The target is an SRPBCC family protein from Acidobacteriota.

Target sequence: MTSIKTATASLPISAEALYTFLADLSKHRAFLEPAAMSFQGTADAHSYVIEVMGMKMPQELVAKTRTPGQLVSLVPGAKKMFDHELRFEIAAAGAGSTLRLVDEADIPMMMQMMGAEKLLQGQLDTALARIQELAANGGLA

Starting minibinder sequence: MSEKRKKALKLAEALLEFLEKAGDFLREAGEEGSIEKAARFVEKKAGLSEPIFSVESAEEDVRRYIEELRS

Predicted structure:
């Protein structure tokens, strides 16, 4: 089991607004595209295809825990390549909020040999940066 | 056993684990190209001059290769 986490970022929106955006999984398109291809989603689940080291990897994630203003966590649906849990950790910070992404993943050894941990770290960092940009520009509505 | 052979065995065992976990999923999703990429990665890293793992029977091909490396 590998724990991959971002730094904690400050966002200029309330924890409640951030939670409302993240709790609706269909809205994740806004920070997953264009890297995520063929994105489809509902409030409770989404799917897409990403390319990792030349391999196309279907992803299907469903909401596991949604605690208002604090946490949204996702786990694989019935069809999966490996087990993992992606957490969006939210906290209030005055009128704003903080956000950190954590992925606890059981990465297959082959994928680790091909450098998957660094690629997953980069994907999480990119997602956080895009959420920060959207929050700053009013894009999370 | 030589260091080259030990490396090839570790790579082949990792490939077999990947295929056993994800192979059927990838074939059902129409993403057999990912099986091919993993197979070619292992073949190159193990120093093989040509492909020996077919996409359709990759698991059995890898098992046979592991037996050869262990014998």
């Amino acid at each position: 089991m590998t724990s991959i986490k971002t730094a904690t970022a400050s966002l200029p929106i309330s924890a409640e607004a951030l939670y409302t955006f993240l709790a609706d999984l269909s809205k994740h398109r806004a920070f997953l595209e264009p890297a995520a291809m063929s994105f489809q989603g509902t409030a409770d689940a989404h799917s897409y295809v990403i390319e990792v080291m030349g391999m196309k990897m279907p992803q299907e994630l469903v909401a596991k825990t949604r605690t208002p203003g604090q946490l949204v966590s996702l786990v694989p649906g019935a069809k999966k390549m490996f087990d993992h849990e992606l957490r969006f950790e939210i906290a209030a910070a005055g009128a704003g909020s903080t956000l950190r992404l954590v992925d606890e993943a059981d990465i297959p050894m082959m994928m680790q040999m091909m450098g998957a941990e660094k690629l997953l770290q980069g994907q999480l960092d990119t997602a956080l940066a895009r959420i920060q940009e959207l929050a700053a520009n009013g894009g999370l509505a | 056993m030589s260091e080259k052979r030990k490396k090839a065995l570790k790579l082949a065992e990792a490939l077999l684990e990947f295929l056993e976990k994800a192979g059927d999923f990838l074939r059902e999703a129409g993403e057999e190209g990912s099986i091919e990429k993993a197979a070619r990665f292992v073949e190159k890293k193990a120093g093989l001059s040509e492909p020996i793992f077919s996409v359709e029977s990759a698991e059995e091909d890898v098992r046979r290769y592991i037996e050869e490396l262990r014998s």

The structures and binding effects that follow, however plausible, are computed predictions rather than measurements.

## Candidate 1: position 18

The first parent, meaning the best design so far, is the starting binder. Its Phe18, on helix 1, lies against the target's Met81, Met110 and Met111. Does changing Phe18 to Val strengthen binding?

No, predicted binding gets far weaker, and no reliable bound arrangement emerges. Valine is hydrophobic too, but probably too short to replace a ring that spans methionines from a target loop and helix. The parent stays.

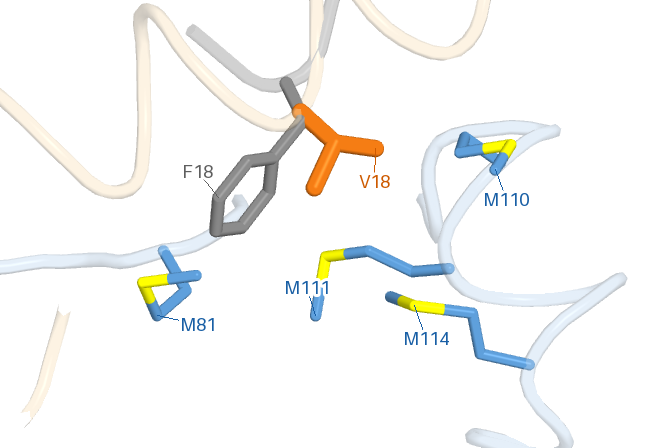
Phe18 to Val beside Met81, Met110, Met111 and Met114, with the old side chain gray, the new one orange and target residues blue. Throughout, dashed lines are the polar contacts of just the one model drawn; the text goes by what most predictions agree on, which may be fewer bonds.

## Candidate 2: positions 17 and 22

On binder helix 1, Glu17 hydrogen-bonds to the backbone of target Met109, and Ala22 touches target Met81. Do Glu17 to Asp and Ala22 to Ser improve binding, or are they a liability?

Neither; the pair is predicted to be about neutral and is not kept. The shorter Asp17 loses the hydrogen bond and only grazes target Pro108, while Ser22 keeps the Met81 contact and bonds to its backbone. Loss and gain may cancel, or both may be minor.

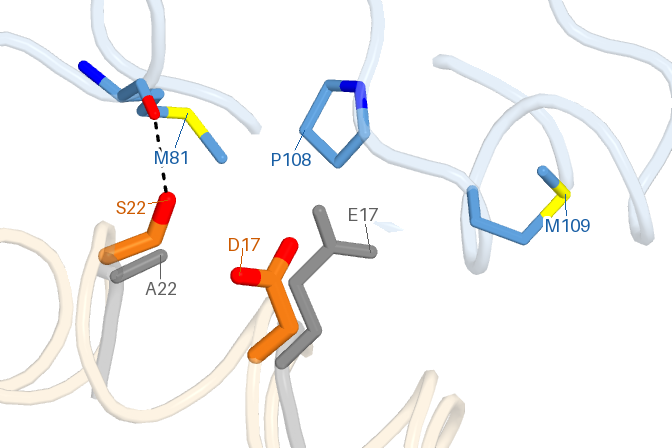
Ala22 to Ser and Glu17 to Asp, with target Met81, Pro108 and Met109.

## Candidate 3: positions 15 and 18

Binder Leu15 shares target Met110 with Phe18, which also reaches Met81 and Met111. True or false: Leu15 to Ile with Phe18 to His makes a weaker binder.

True, it is predicted to be far weaker, with no dependable placement on the target. Histidine brings polar nitrogens among greasy methionines, and isoleucine branches close to the helix backbone. Either could spoil the fit, and both are dropped.

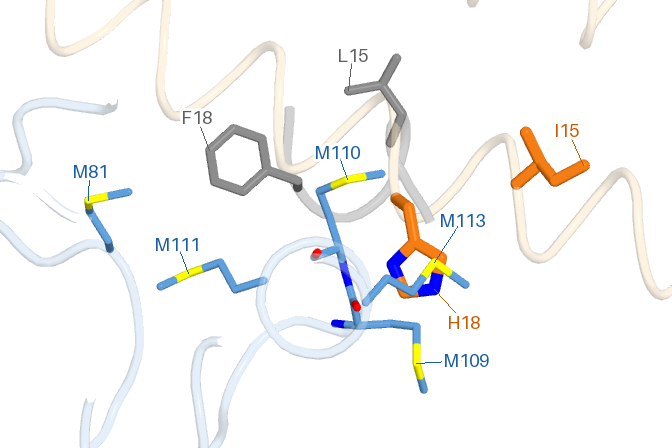
Phe18 to His and Leu15 to Ile, laid onto the parent's pose near target Met81, Met110 and Met111.

## Candidate 4: positions 17 and 29

Binder Glu17 bonds to the backbone of target Met109, while Ala29, further along helix 1, just brushes target Pro58. Do Glu17 to Phe and Ala29 to Met do anything to binding at all?

Yes, they weaken predicted binding greatly, leaving the pose uncertain. Phenylalanine cannot make the hydrogen bond, but Asp17 also lacked it in a neutral candidate. Added bulk at either site may therefore be the likelier cause. The parent stays.

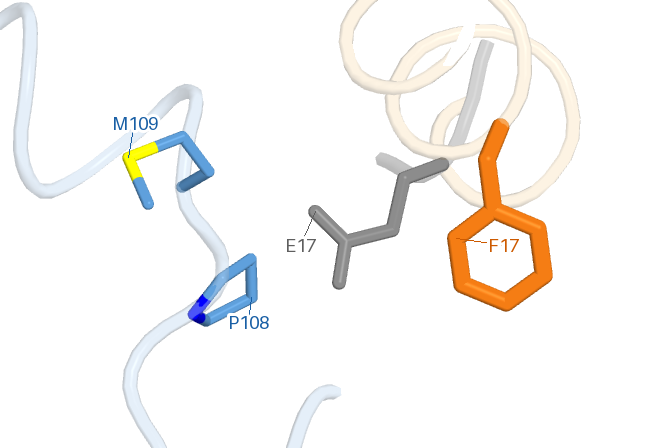
Glu17 to Phe, laid onto the parent's pose beside target Pro108 and Met109.

## Candidate 5: position 21

Lys21, on binder helix 1, makes only glancing contact with target Met81 and Asp106. Does Lys21 to Ile leave affinity intact?

No, predicted affinity drops, and the complex cannot be modelled with confidence. Such faint contacts hardly explain the loss, although a flexible positive side chain may suit the neighborhood of Asp106 better than a branched hydrophobic one. Lys21 stays.

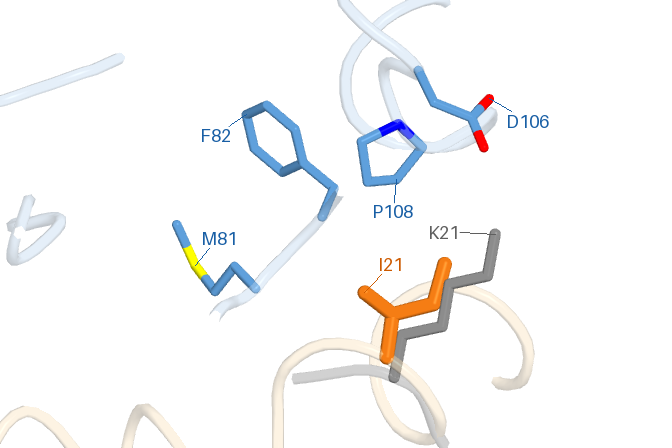
Lys21 to Ile, with target Met81, Phe82, Asp106 and Pro108.

## Candidate 6: position 22

Binder Ala22 rests its methyl group against Met81 in a target loop. Does Ala22 to Gln strengthen binding?

Yes, it strengthens predicted binding, and this candidate becomes the parent. Gln22 keeps the contact and hydrogen-bonds to the Met81 backbone. Elsewhere, binder Ala38 meets target Met110, and binder Phe18 loses touch with Met81. Serine also bonded to this backbone without a net gain, so glutamine's length may add a better fit, unless the accompanying Asp17 masked a benefit from serine.

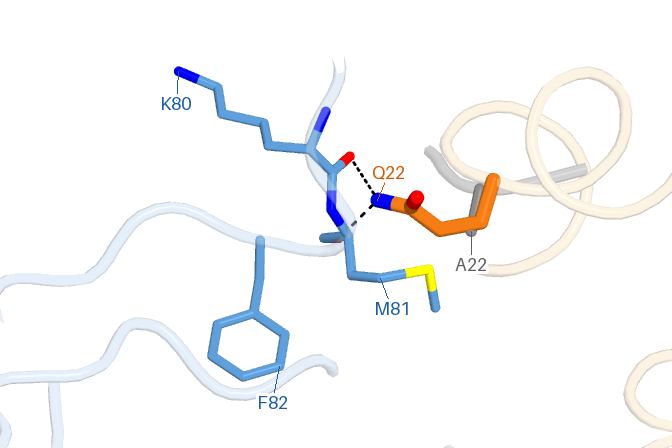
Ala22 to Gln, with target Lys80, Met81 and Phe82.

## Candidate 7: positions 25 and 34

Phe25, on binder helix 1, sits against target Pro58, Lys79 and Met81. Ser34, on helix 2, touches target Met55 and hydrogen-bonds to the backbone of Lys56. Do Phe25 to Trp and Ser34 to Gly improve binding, or are they a liability?

They are a major predicted liability, and no convincing complex forms. Tryptophan may be too large for the site, while glycine removes the hydroxyl and tends to loosen helices. The blame cannot be divided, and neither is kept.

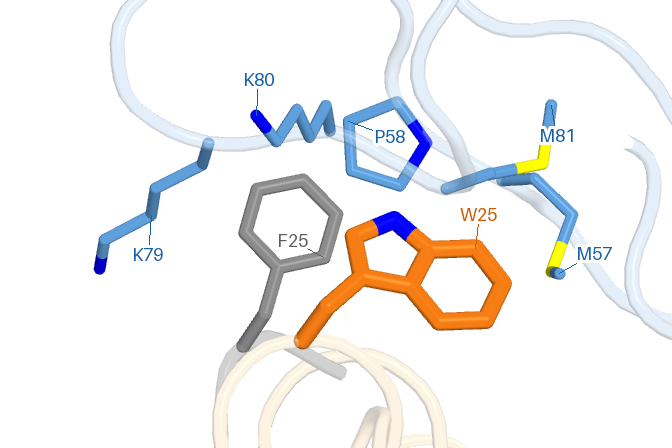
Phe25 to Trp, with target Met57, Pro58, Lys79 and Met81.

## Candidate 8: positions 25 and 34

Binder Phe25 still faces target Pro58, Lys79 and Met81, and Ser34 faces Met55 and Lys56. True or false: Phe25 to Tyr with Ser34 to Asp makes a weaker binder.

True, the computed binding is weaker, so the parent stays. Both new residues retain the old contacts, including the backbone hydrogen bond, so contacts alone do not explain it. Partly burying a hydroxyl or a negative charge beside methionines may carry a cost.

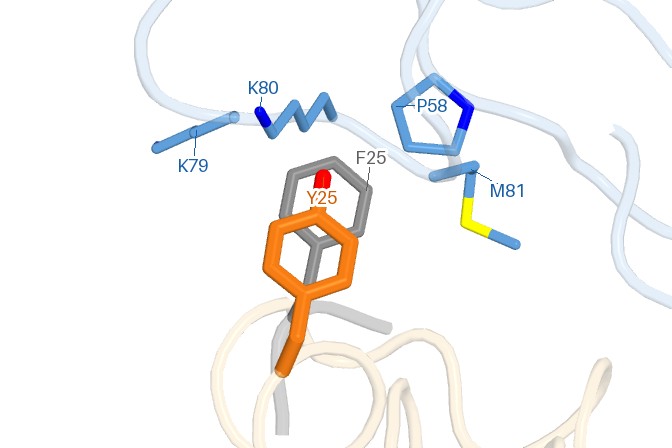
Phe25 to Tyr, with target Pro58, Lys79, Lys80 and Met81.

## Candidate 9: positions 25 and 31

Near Phe25 and its target partners Pro58, Lys79 and Met81, Glu31 of binder helix 2 leans on target Lys56 and Pro58. Do Phe25 to Leu and Glu31 to Leu do anything to binding at all?

Yes, they strengthen predicted binding, and both enter the new parent. Leu25 keeps the ring's partners, while Leu31 adds target Val49 to those of the glutamate. Binder Phe18 gains target Met55, and Ala38 leaves Met110. Better hydrophobic coverage of the target's strands is a plausible reason, though neither edit is tested alone.

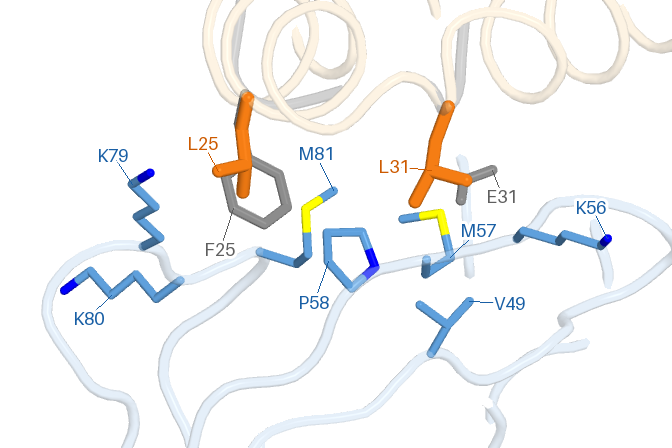
Phe25 to Leu and Glu31 to Leu, with target Val49, Lys56, Pro58, Lys79 and Met81.

## Candidate 10: position 28

Glu28, on binder helix 1, has no lasting contact with the target. Does Glu28 to Leu leave affinity intact?

No, predicted affinity drops, and the edit is discarded. Leu28 finds no steady partner either, so the contacts offer no explanation. Perhaps glutamate helps through longer-range attraction to target Lys79, or simply suits an exposed site better.

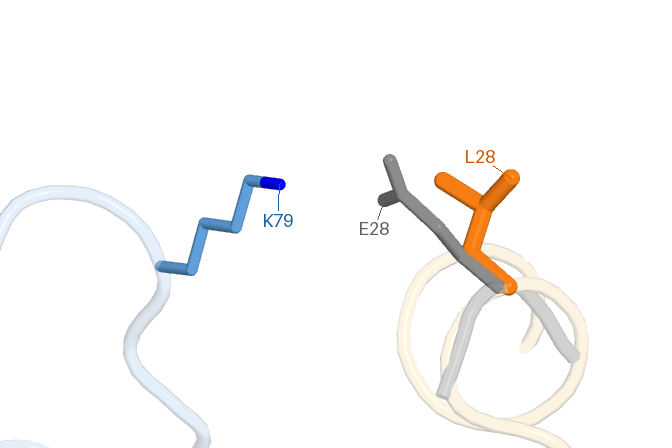
Glu28 to Leu, with target Lys79.

## Candidate 11: positions 31 and 41

On binder helix 2, Leu31 covers target Val49, Lys56 and Pro58, and Phe41 covers target Met110, Met113 and Met114. Do Leu31 to Arg and Phe41 to Val strengthen binding?

No, modelled binding gets far weaker, with no trustworthy pose. Arginine would put positive charge beside Lys56, and valine would probably leave the methionines poorly covered. Either could account for the result, and the parent stays.

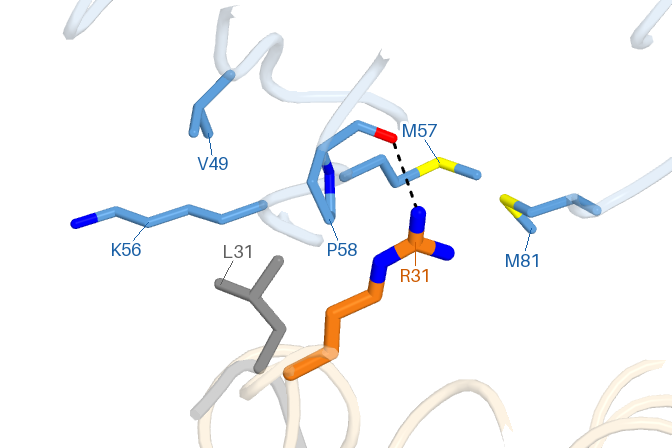
Leu31 to Arg, with target Val49, Lys56, Met57 and Pro58.

## Candidate 12: positions 15 and 34

Binder Leu15 contacts target Met110, and Ser34 sits by target Met55, bonded to the Lys56 backbone. Do Leu15 to Ile and Ser34 to Val improve binding, or are they a liability?

They are predicted to be a severe liability, leaving the binder without a settled position. Valine has no hydroxyl for the strand's backbone, and both replacements favor helices less than leucine does. Every candidate altering either site fares worse, but always with a second edit present. Neither is carried forward.

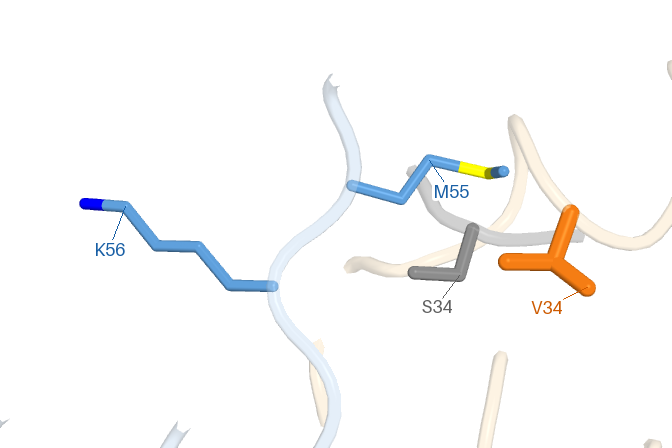
Ser34 to Val, with target Met55 and Lys56.

## Candidate 13: positions 29 and 37

In this parent, binder Ala29 has no steady target partner, while Lys37 on helix 2 lies along target Gly54 and Met55. True or false: Ala29 to Glu with Lys37 to Ala makes a weaker binder.

False, it becomes a stronger binder in the prediction and takes over as parent. Glu29 reaches target Pro58 and Lys79, forming a salt bridge with the lysine. Ala37 only skims target Gly54, Met55 and Met114, and binder Phe18 loses Met55. The salt bridge may help, but so may removing a positive charge near a lysine-bearing face.

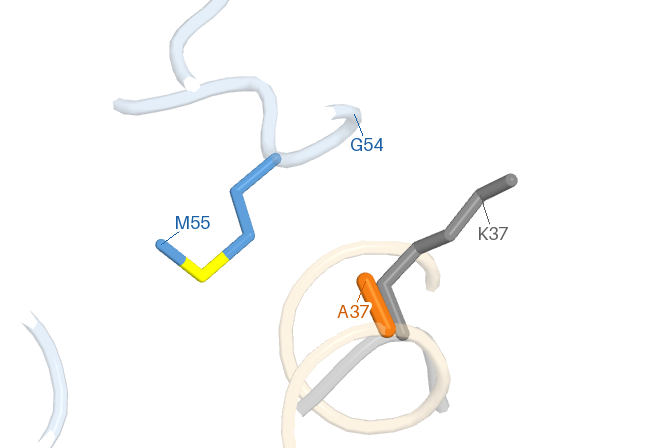
Lys37 to Ala, with target Gly54 and Met55.

## Candidate 14: position 14

Ala14, on binder helix 1, nestles against Met109, Met110 and Met113 of a target helix. Does Ala14 to Glu do anything to binding at all?

Yes, it weakens predicted binding sharply. Glu14 still touches Met109 and Met113 but loses Met110, while binder Phe18 regains target Met55. A longer, charged side chain probably fits badly in this close hydrophobic space. Ala14 stays.

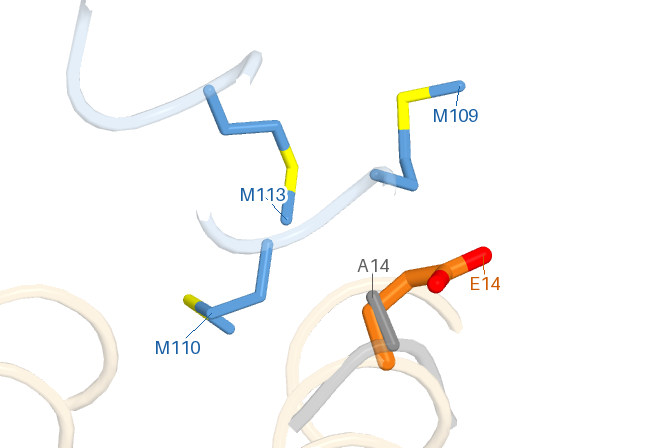
Ala14 to Glu, with target Met109, Met110 and Met113.

## Candidate 15: position 37

Binder Ala37 has only light contact with target Gly54, Met55 and Met114. Does Ala37 to Glu leave affinity intact?

Yes, predicted affinity is essentially intact, and the parent stays. Glu37 restores the fuller contact with Gly54 and Met55 that lysine had. Since alanine does about as well, that contact seems to contribute little.

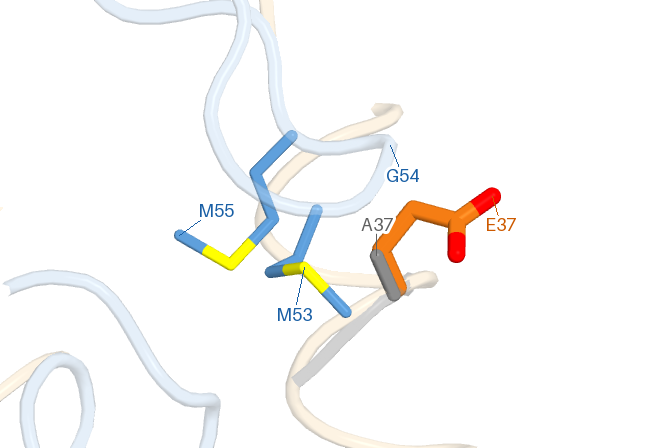
Ala37 to Glu, with target Met53, Gly54 and Met55.

## Candidate 16: position 25

Binder Leu25 fills the space by target Pro58, Lys79 and Met81. Does Leu25 to Gln strengthen binding?

No, computed binding gets much weaker, and Leu25 stays. Gln25 holds no steady target contact. Binder Gln22 and Leu26 also lose Met81, and Gln22's hydrogen bond disappears. Glutamine is similar to leucine in size, which suggests that hydrophobicity here secures the neighboring contacts too.

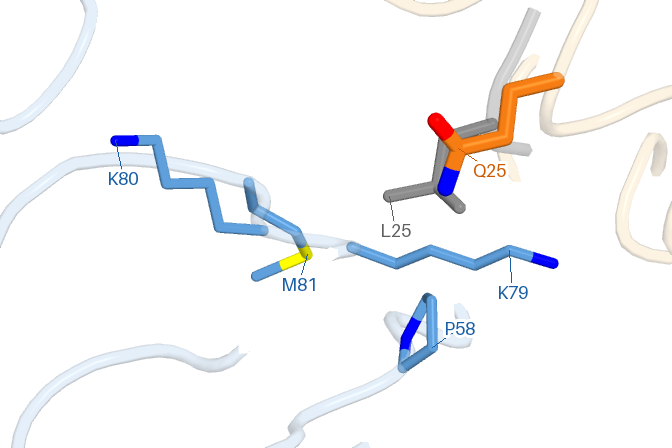
Leu25 to Gln, with target Pro58, Lys79, Lys80 and Met81.

## Candidate 17: position 33

Gly33, on binder helix 2, makes no persistent target contact. Does Gly33 to Glu improve binding, or is it a liability?

Neither; it is about neutral in the prediction and is not kept. Glu33 meets target Lys56 and forms a salt bridge, and binder Ala37 settles against target Met55. An exposed ion pair may barely repay the water and flexibility it gives up.

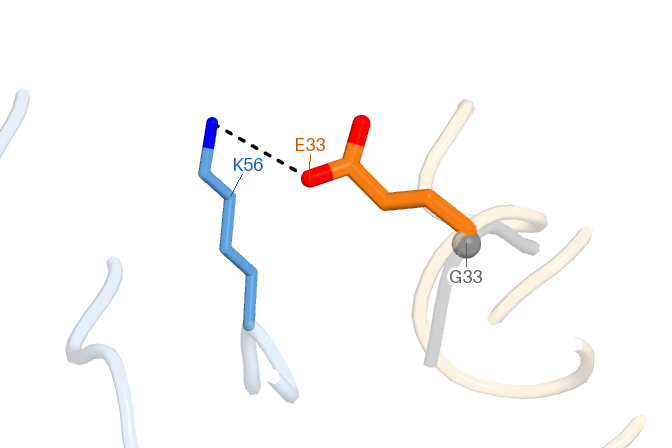
Gly33 to Glu, with target Lys56.

## What the target wants

Candidate 13 is the best design, carrying Ala22 to Gln, Phe25 to Leu, Ala29 to Glu, Glu31 to Leu and Lys37 to Ala. It is predicted to bind far better than the start, with a confidently modelled interface.

Final sequence: MSEKRKKALKLAEALLEFLEKQGDLLREEGLEGSIEAAARFVEKKAGLSEPIFSVESAEEDVRRYIEELRS

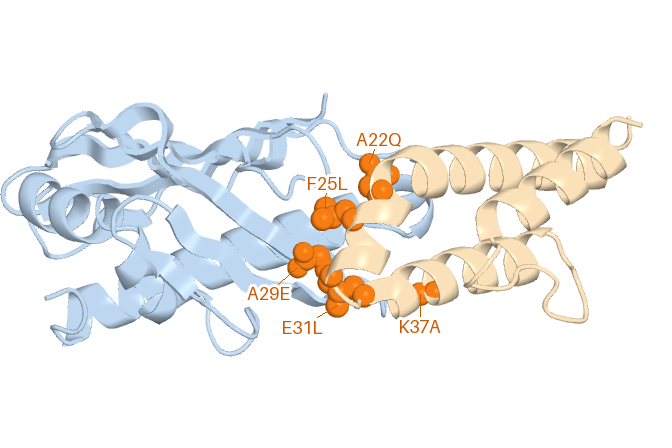
The final complex, with the target pale blue, the binder pale orange and side chains that differ from the start as orange spheres.

The predictions favor well-fitted hydrophobic side chains against this methionine-rich surface. Around target Met110, that means a small Ala14 and an aromatic Phe18 on the binder, supported by Leu15, Ala38, Phe41 and Val42. Binder Leu25 and Leu26 cover target Met81, and Leu31 covers the strands at Val49, Lys56, Met57 and Pro58.

Polar binder residues are favored where they find a suitable partner: Gln22 at the backbone of target Met81, Ser34 at the backbone of Lys56, and Glu29 at Lys79, though only Gln22 is tested alone. Binder positions 33 and 37 tolerate glutamate without gaining from it.

The predictions disfavor bulky charge at binder position 14, a small side chain at 18, a polar one at 25, and hydrophobic replacements for the peripheral Lys21 and Glu28. Paired edits also counsel caution with larger rings at 25, positive charge at 31, shrinking Phe41, and replacing Leu15 or Ser34.